Substitutions in an antibody Fv against a Nocardioidaceae DUF222 protein

The binder covered a largely helical surface of a DUF222 domain-containing protein from Nocardioidaceae, where hydrophobic side chains lay among charged ones, along with part of the C-terminal tail. All structures and outcomes here were computed, and none came from a binding measurement.

Target: MRFTEHEMTVAVAAVAQQAFETLPGFMRRKVGASTWAELPKMDRYRLLSASSKLLIPGLTALPERPTVGATPEFSADEYAEAAETALRERVDRAEPGAWDATSDRKRRKQVEAAAVTLRAAVEAMPHRQDPDALIVPDHL

Starting Fv: VH: EVQLQQSGAELVKPGASVKLSCTASGFEIIYYSMHWVKQRPEQGLEWIGRIFYLFDDTKYDPKFQGKATITADTSSNTAYLQLSSLTSEDTAVYYCARGSLMDYWGQGTTLTVSS VL: DIVLTQSQKFMSTSVGDRVSVTCKASQNVGSYLAWYQQKPGQSPKALIYSASSRHSGVPDRFTGSGSGTDFTLTISNVQSEDLAEYFCQQTHSFPLTFGGGTKLEIK

The two are predicted to dock like this:
């Protein structure tokens, strides 16, 4: 699905922040930060970059769904298919054929986790404006 | 306060390369696309390309593919435009601008390519 | 590439008048059209985004209208400080493109 730069940025930031803030408190204290706002700039950038590497391909792989005034809705199967597309691209870029060489059980677990992450990203996006105004200006 | 501070005027010879800079204050460039725009007297505005560091994505107008290289350094909050194999056609003012809305522009950098 | 045509290269007006600057896109850009003002010796300044939305600090006398292919920037109650060149820009598709500009002179 085509999303704007703003939609994608809000989604990545929300997922990265949530990933940090759901860590156990002792782990956050080890890095010297209890909240997202307390993270040093470079540590925030590492988390943002890591989150974008899955989210951008996954969000792009979602089907086109013209939605105005609401968050676009996708089925669990649509999230899973987009998640698998994004995971395959990442894994096979690093090592060709590696995704198909992974066990079905391990692939299923990875797809499940990534699909949850993609859903959280979409749900964090701002609502779309008027459909006559919603042609994506900066498509990735 | 949002500001984009561009590097100073450049006078270079044909065939050389130059690297122009655009330093942001009041925001973090990782969250915005950073655009470069060329303006020649009498010829209006030409979009060169943009970098979106967070997405690891750089786009160019095909006319500038191979001529221009856009990079960014998030630690210094600075975007760069490198122009190679300079000719007189590259003599222009070059602007950086923030985001797809281009709501803030740098002051411009004058590049003169002369023998 | 989407070509933006500003058919009027020069316009002359008086303080207090209403003027309209037009921009025509070679294909449908929806509402993804922006307007910029460039005063002599200055950088461009953003006026309008999404065809009709004013940027913060832009006076109400600047009004954007249109969608699809035909767009208008209207300046009501023109002031002497409105002496500038006005550019439209589409943000619908890469490469991003600008109109050729319209120079507004105030008499």
């Amino acid at each position: 699905m085509r999303f704007t730069e703003h939609e994608m940025t809000v989604a990545v930031a929300a997922v990265a922040q949530q990933a940090f803030e759901t860590l156990p408190g002792f782990m956050r204290r080890k890095v010297g930060a209890s909240t997202w706002a307390e993270l040093p700039k470079m540590d925030r950038y590492r988390l943002l970059s890591a989150s974008s590497k899955l989210l951008i391909p996954g969000l792009t792989a979602l089907p086109e769904r013209p939605t105005v005034g609401a968050t676009p809705e996708f089925s669990a199967d649509e999230y899973a298919e987009a998640a698998e597309t994004a995971l395959r691209e990442r894994v096979d870029r690093a090592e060709p054929g590696a995704w198909d060489a992974t066990s079905d059980r391990k692939r299923r677990k990875q797809v499940e986790a990534a699909a949850v992450t993609l859903r959280a990203a979409v749900e964090a996006m701002p609502h779309r404006q008027d459909p006559d105004a919603l042609i994506v200006p900066d498509h990735l | 306060e949002v500001q984009l501070q561009q590097s100073g005027a450049e006078l270079v010879k044909p065939g050389a390369s130059v690297k122009l800079s655009c330093t942001a204050s009041g925001f973090e460039i990782i969250y915005y696309s950073m655009h470069w725009v060329k303006q020649r007297p009498e010829q209006g505005l030409e979009w060169i390309g943009r970098i979106f560091y967070l997405f690891d994505d750089t786009k160019y107008d095909p006319k500038f593919q191979g001529k221009a290289t856009i990079t960014a350094d998030t630690s210094s909050n600075t975007a760069y435009l490198q122009l190679s194999s300079l000719t007189s056609e590259d003599t222009a003012v070059y602007y950086c601008a923030r985001g797809s809305l281009m709501d803030y522009w740098g002051q411009g950098t004058t590049l003169t390519v002369s023998s | 590439d989407i070509v933006l045509t500003q058919s009027q290269k020069f316009m002359s007006t008086s303080v207090g008048d209403r003027v309209s600057v037009t921009c025509k896109a070679s294909q449908n850009v929806g509402s993804y059209l922006a307007w910029y003002q460039q005063k002599p010796g200055q950088s461009p300044k953003a006026l309008i985004y999404s065809a009709s939305s004013r940027h913060s600090g832009v006076p109400d006398r600047f009004t954007g209208s249109g969608s699809g292919t035909d767009f208008t920037l209207t300046i009501s109650n023109v002031q002497s400080e409105d002496l500038a060149e006005y550019f439209c820009q589409q943000t619908h598709s890469f490469p991003l493109t600008f109109g050729g500009g319209t120079k507004l002179e105030i008499k």

Binder residues carry H: or L: for the heavy or light chain, numbered sequentially along each, and target residues have no prefix. Each design was made from and compared with the baseline, the best design up to that point.

H:L54Y+H:S100E changed a CDR-H2 leucine that lay against T9, V12 and L48, with a backbone hydrogen bond to S52, and a CDR-H3 serine that touched D138. The design was predicted to bind far more weakly. It had no reliable placement on the target. Tyrosine may have been too bulky, or glutamate unwelcome near D138.

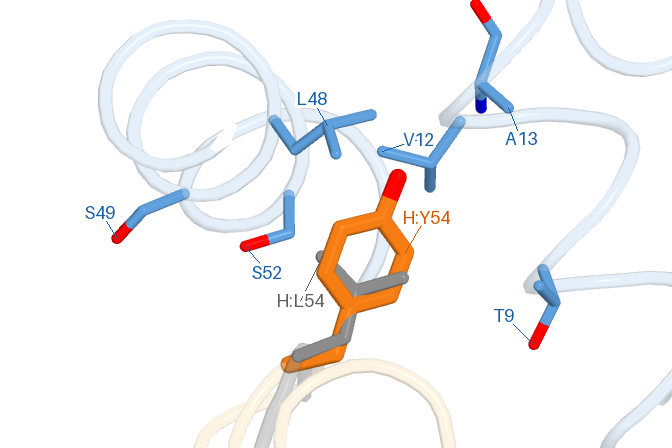
H:L54Y with target T9, V12, L48 and S52, showing the old side chain in gray, the new in orange and the target's residues in blue. Only one of the repeated predictions is pictured each time, with dashes for its possible hydrogen bonds; the text follows the consensus of the predictions, so the two can differ.

H:L54A shortened the same leucine with no other substitution. Predicted binding was much weaker, and the complex could not be modelled with confidence. A methyl group probably could not fill the space among T9, V12 and L48.

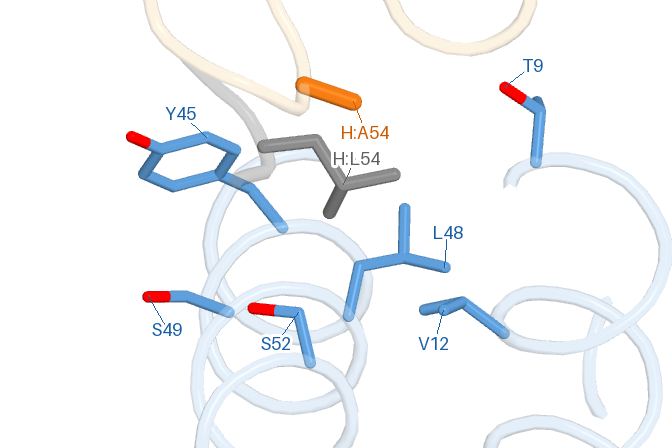
H:L54A among target T9, V12, L48 and S52.

H:Y31D+L:G30W replaced a CDR-H1 tyrosine resting on T9 and L48 and a CDR-L1 glycine that grazed D132. This pair was also predicted to bind far more weakly. No dependable pose emerged. Aspartate would cover L48 poorly, though a tryptophan in place of glycine could also have crowded the tail.

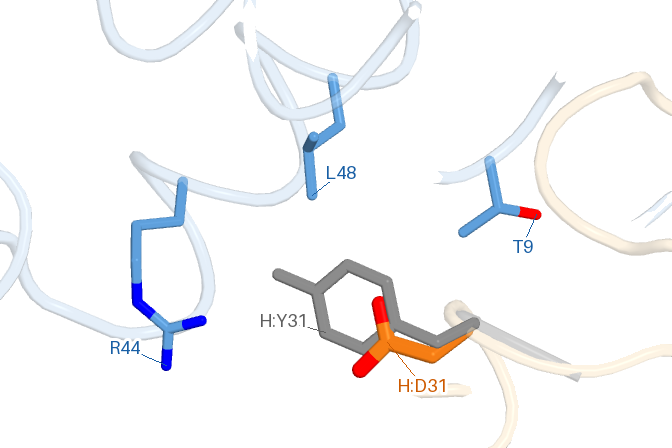
H:Y31D laid onto the baseline pose, with target T9, R44 and L48.

L:Y32F+L:H92K took the hydroxyl from a CDR-L1 tyrosine lying on L134 and P137 and replaced a CDR-L3 histidine that brushed R2. The design was predicted to bind more tightly and became the baseline. L:F32 lay against D132, A133 and V136, while L:K92 lightly touched I135, V136, P137 and H139. The backbone of framework residue H:S75 also gained a hydrogen bond to K41. A positive charge may have suited the acidic tail, but neither substitution was tested alone.

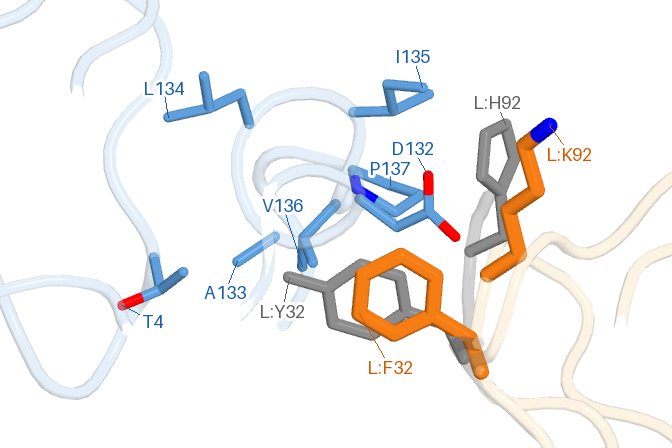
L:Y32F+L:H92K beside target T4 and D132 through P137.

H:T58I+L:F32A altered a CDR-H2 threonine with no lasting target contact and removed the ring that had just settled on D132, A133 and V136. Predicted binding tightened again, and both substitutions were carried forward. H:I58 made no regular contact either, and L:A32 only skimmed D132 and L134. The ring was evidently dispensable, but the contacts did not explain the gain.

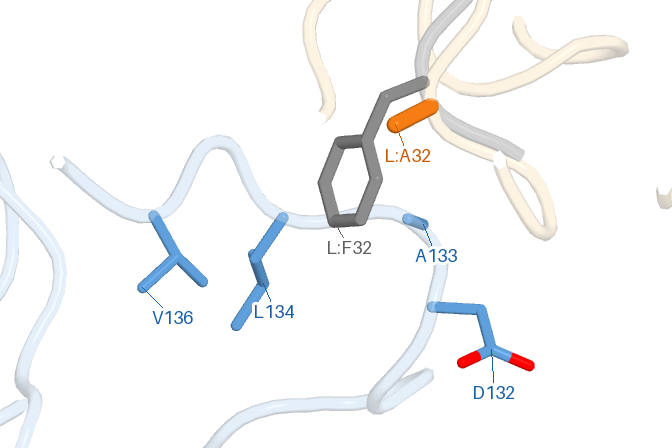
L:F32A near target D132, A133, L134 and V136.

L:A32R+L:K92Y replaced that alanine and the lysine, which by then just reached D132 and V136. The pair was predicted to bind more weakly, so the baseline stood. L:R32 grazed V136 and P137 without forming a salt bridge, and L:Y92 had no persistent contact. Moving the positive charge may have placed it less well against the tail, although such light contacts were thin evidence.

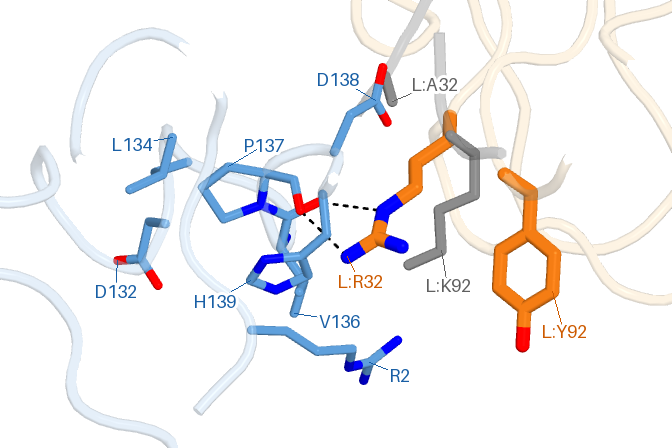
L:A32R+L:K92Y with target R2, D132, L134 and V136 through H139.

H:I30L exchanged a CDR-H1 isoleucine, seated on Y45 and L48, for its isomer. This alone was enough for a prediction of far weaker binding. The pose became uncertain. Since size and hydrophobicity hardly changed, the branch close to isoleucine's backbone probably mattered, either for fit or for the shape of the loop.

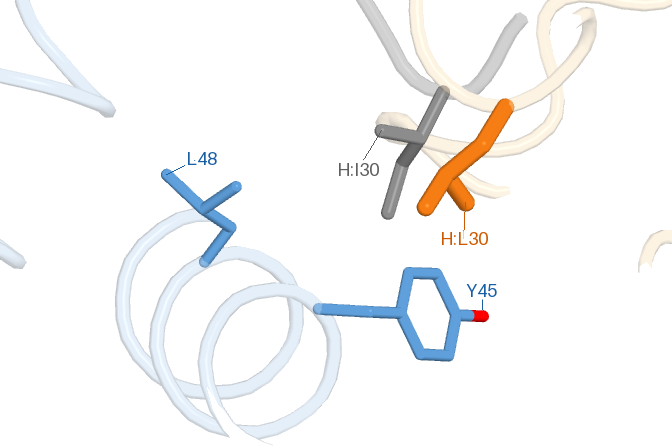
H:I30L next to target Y45 and L48.

H:E28D+L:T91D shortened a CDR-H1 glutamate that formed a salt bridge with R44 and both hydrogen-bonded to and lay against Y45. It also replaced a CDR-L3 threonine in faint contact with L134, I135 and V136. The design was predicted to bind much more weakly and could not be placed reliably. The shorter acid may have fallen short of its partners, or the new light-chain charge may have been costly beside hydrophobic residues.

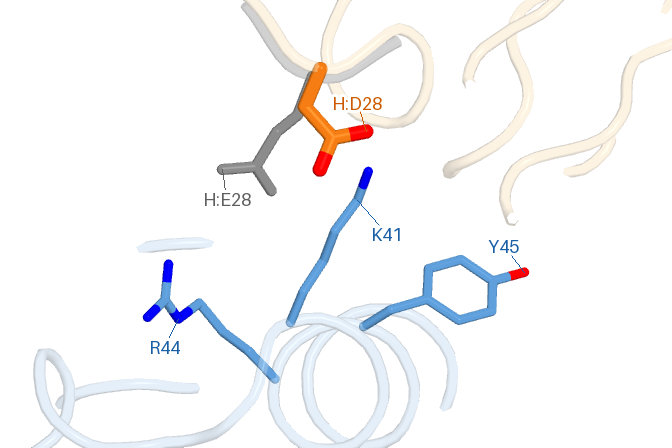
H:E28D with target K41, R44 and Y45.

H:Y53D put an acid in place of a CDR-H2 tyrosine that had no consistent contact with the target. Predicted to bind more tightly, this design became the baseline. H:D53 also stayed clear of the target, but neighbouring H:L54 gained packing against T9 and lost it against S52. The benefit may have been indirect, through a small adjustment of the loop.

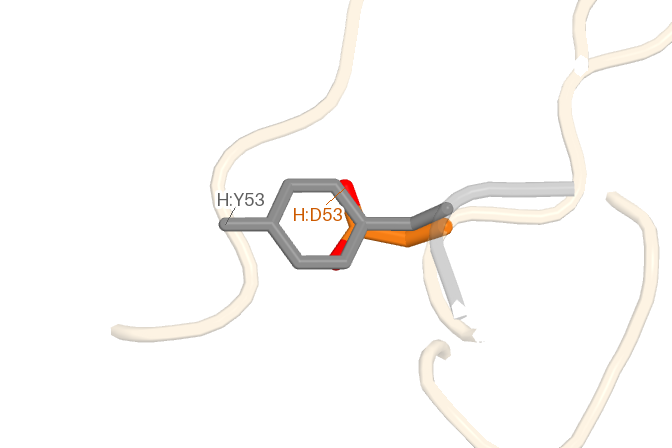
H:Y53D, with no target residue close enough to be drawn.

H:F52L removed the CDR-H2 ring that rested against E5. Binding was predicted to be far weaker. H:L52 still touched E5 and also reached L140, while H:F55 picked up S52 and H:L54 lost its packing on T9. The flat ring may have supported the loop in a way that leucine could not.

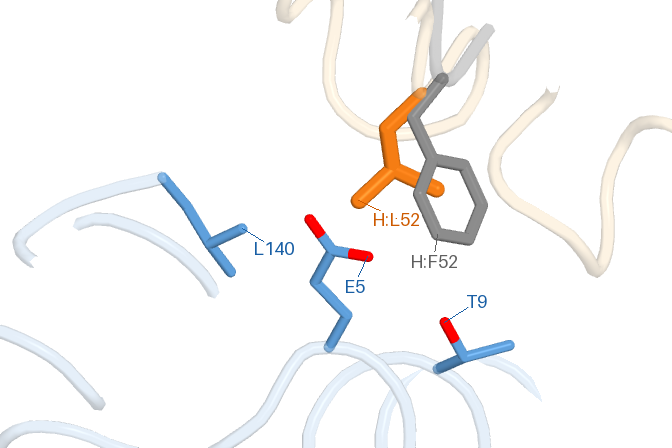
H:F52L with target E5, T9 and L140.

H:S33T+H:S100D changed two serines, one in CDR-H1 that by then only brushed E5 and one in CDR-H3 that brushed E5 and V136. The design was predicted to bind far more weakly. Both new residues hydrogen-bonded to E5 and pressed against it, H:D100 also touched I135, and H:L54 and H:F55 gained packing on S52. However, H:D100 brought its negative charge close to that of E5. Repulsion plausibly outweighed the added contacts, in keeping with the earlier glutamate there, though neither acid was tested alone.

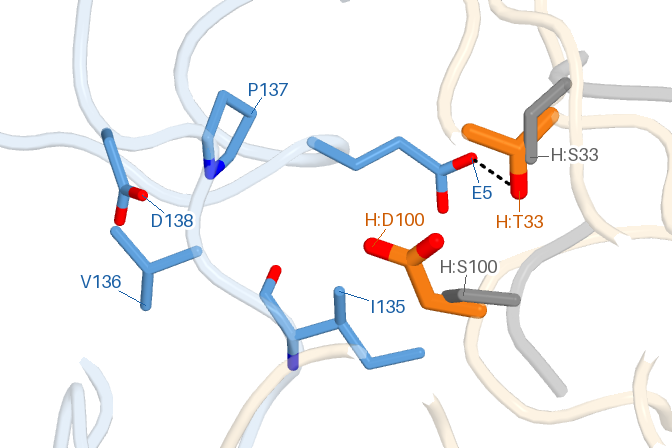
H:S33T+H:S100D near target E5 and I135 through D138.

H:Y31F+H:L54H removed the hydroxyl of a tyrosine that now hydrogen-bonded to R44 and lay on L48, and replaced the leucine set among T9, V12 and L48. Much weaker binding was predicted, with no trustworthy pose. Phenylalanine could not offer the hydroxyl's hydrogen bond, and a polar histidine ring probably suited the leucine's site poorly. Either could have accounted for the loss.

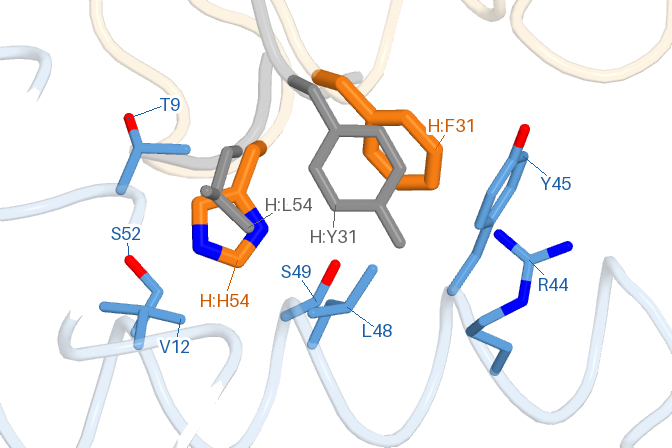
H:Y31F+H:L54H laid onto the baseline pose, with target T9, V12, R44, L48 and S52.

L:S31K lengthened a CDR-L1 serine that had touched D132 and A133 at the start but no longer held any stable contact. The design was predicted to bind about as tightly as the baseline and was not kept. L:K31 formed a salt bridge with D130, made a backbone hydrogen bond with D132 and lay against A133. These contacts may have repaid only the cost of shedding water and ordering a flexible tail.

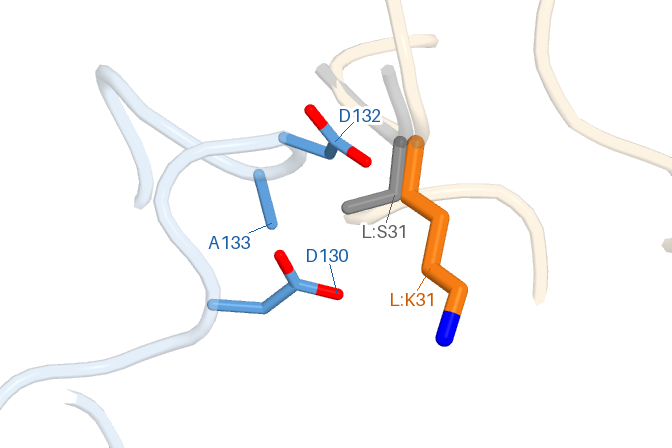
L:S31K with target D130, D132 and A133.

H:Y31T+H:F55I replaced the tyrosine on R44 and L48 and a CDR-H2 phenylalanine spanning M8, T9 and I56. Together they were predicted to bind far more weakly. The modelled complex was unreliable. Both smaller, branched side chains probably reached less of the helical surface than the rings had, but their effects could not be separated.

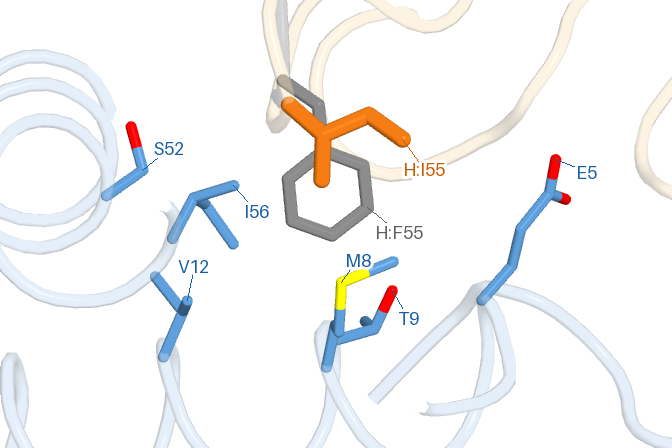
H:F55I with target E5, M8, T9, V12, S52 and I56.

H:L54Y+L:S31D again replaced the leucine on T9, V12 and L48, this time along with the CDR-L1 serine that lacked a regular partner. Once more the prediction was for far weaker binding, and no convincing pose was found. Tyrosine's presence in two such designs pointed to a poor fit at H:54, although aspartate could also have been repelled by D130 and D132.

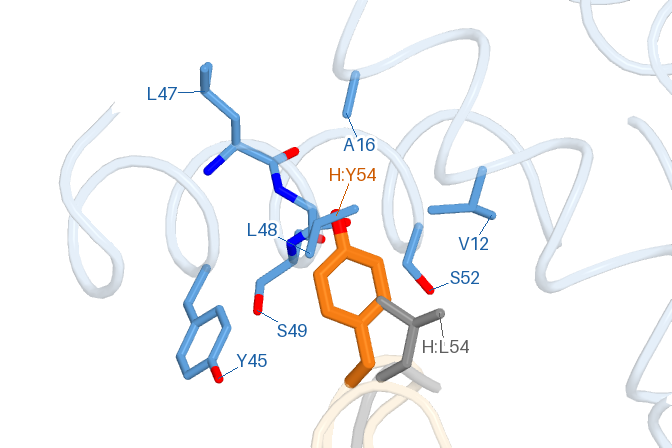
H:L54Y laid onto the baseline pose, with target V12, A16, Y45, L48 and S52.

The best design overall carried H:Y53D+H:T58I+L:Y32A+L:H92K. It had a confidently modelled interface and was predicted to bind far more tightly than the starting Fv.

Final Fv: VH: EVQLQQSGAELVKPGASVKLSCTASGFEIIYYSMHWVKQRPEQGLEWIGRIFDLFDDIKYDPKFQGKATITADTSSNTAYLQLSSLTSEDTAVYYCARGSLMDYWGQGTTLTVSS VL: DIVLTQSQKFMSTSVGDRVSVTCKASQNVGSALAWYQQKPGQSPKALIYSASSRHSGVPDRFTGSGSGTDFTLTISNVQSEDLAEYFCQQTKSFPLTFGGGTKLEIK

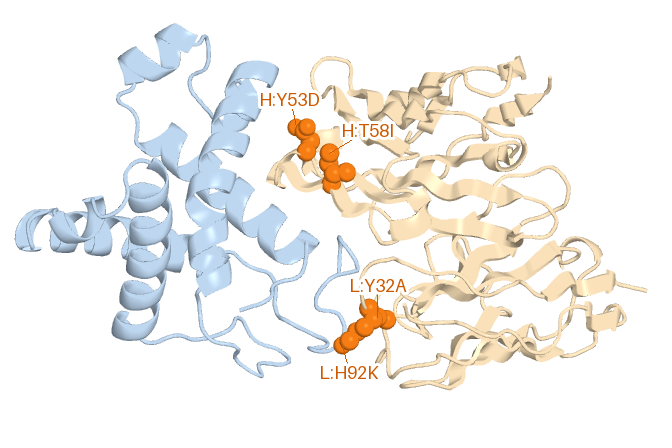
The final complex, with the target in pale blue, the binder in pale orange and side chains that differ from the start as orange spheres.

Against this target, the predictions favored a closely fitted heavy-chain surface on the helices: leucine at H:54 against T9, V12 and L48, isoleucine at H:30 on Y45 and L48, and an aromatic ring at H:52 over E5. Single substitutions supported those three. Paired ones suggested keeping the long acid H:E28 for R44 and Y45, H:Y31 with its hydroxyl for R44 and ring for L48, and the broad H:F55 over M8, T9 and I56. The salt bridge from H:R50 to E5, the framework contacts of H:T74 and H:S75, and L:T91 on V136 completed the interface, though none was varied alone.

The predicted gains came at the margins, with aspartate at H:53 and, in pairs, isoleucine at H:58, alanine at L:32 and lysine at L:92. The predictions disfavored reshaping the central hydrophobic side chains, even conservatively, and probably placing an acid near E5, while an extra salt bridge to the tail brought no clear benefit.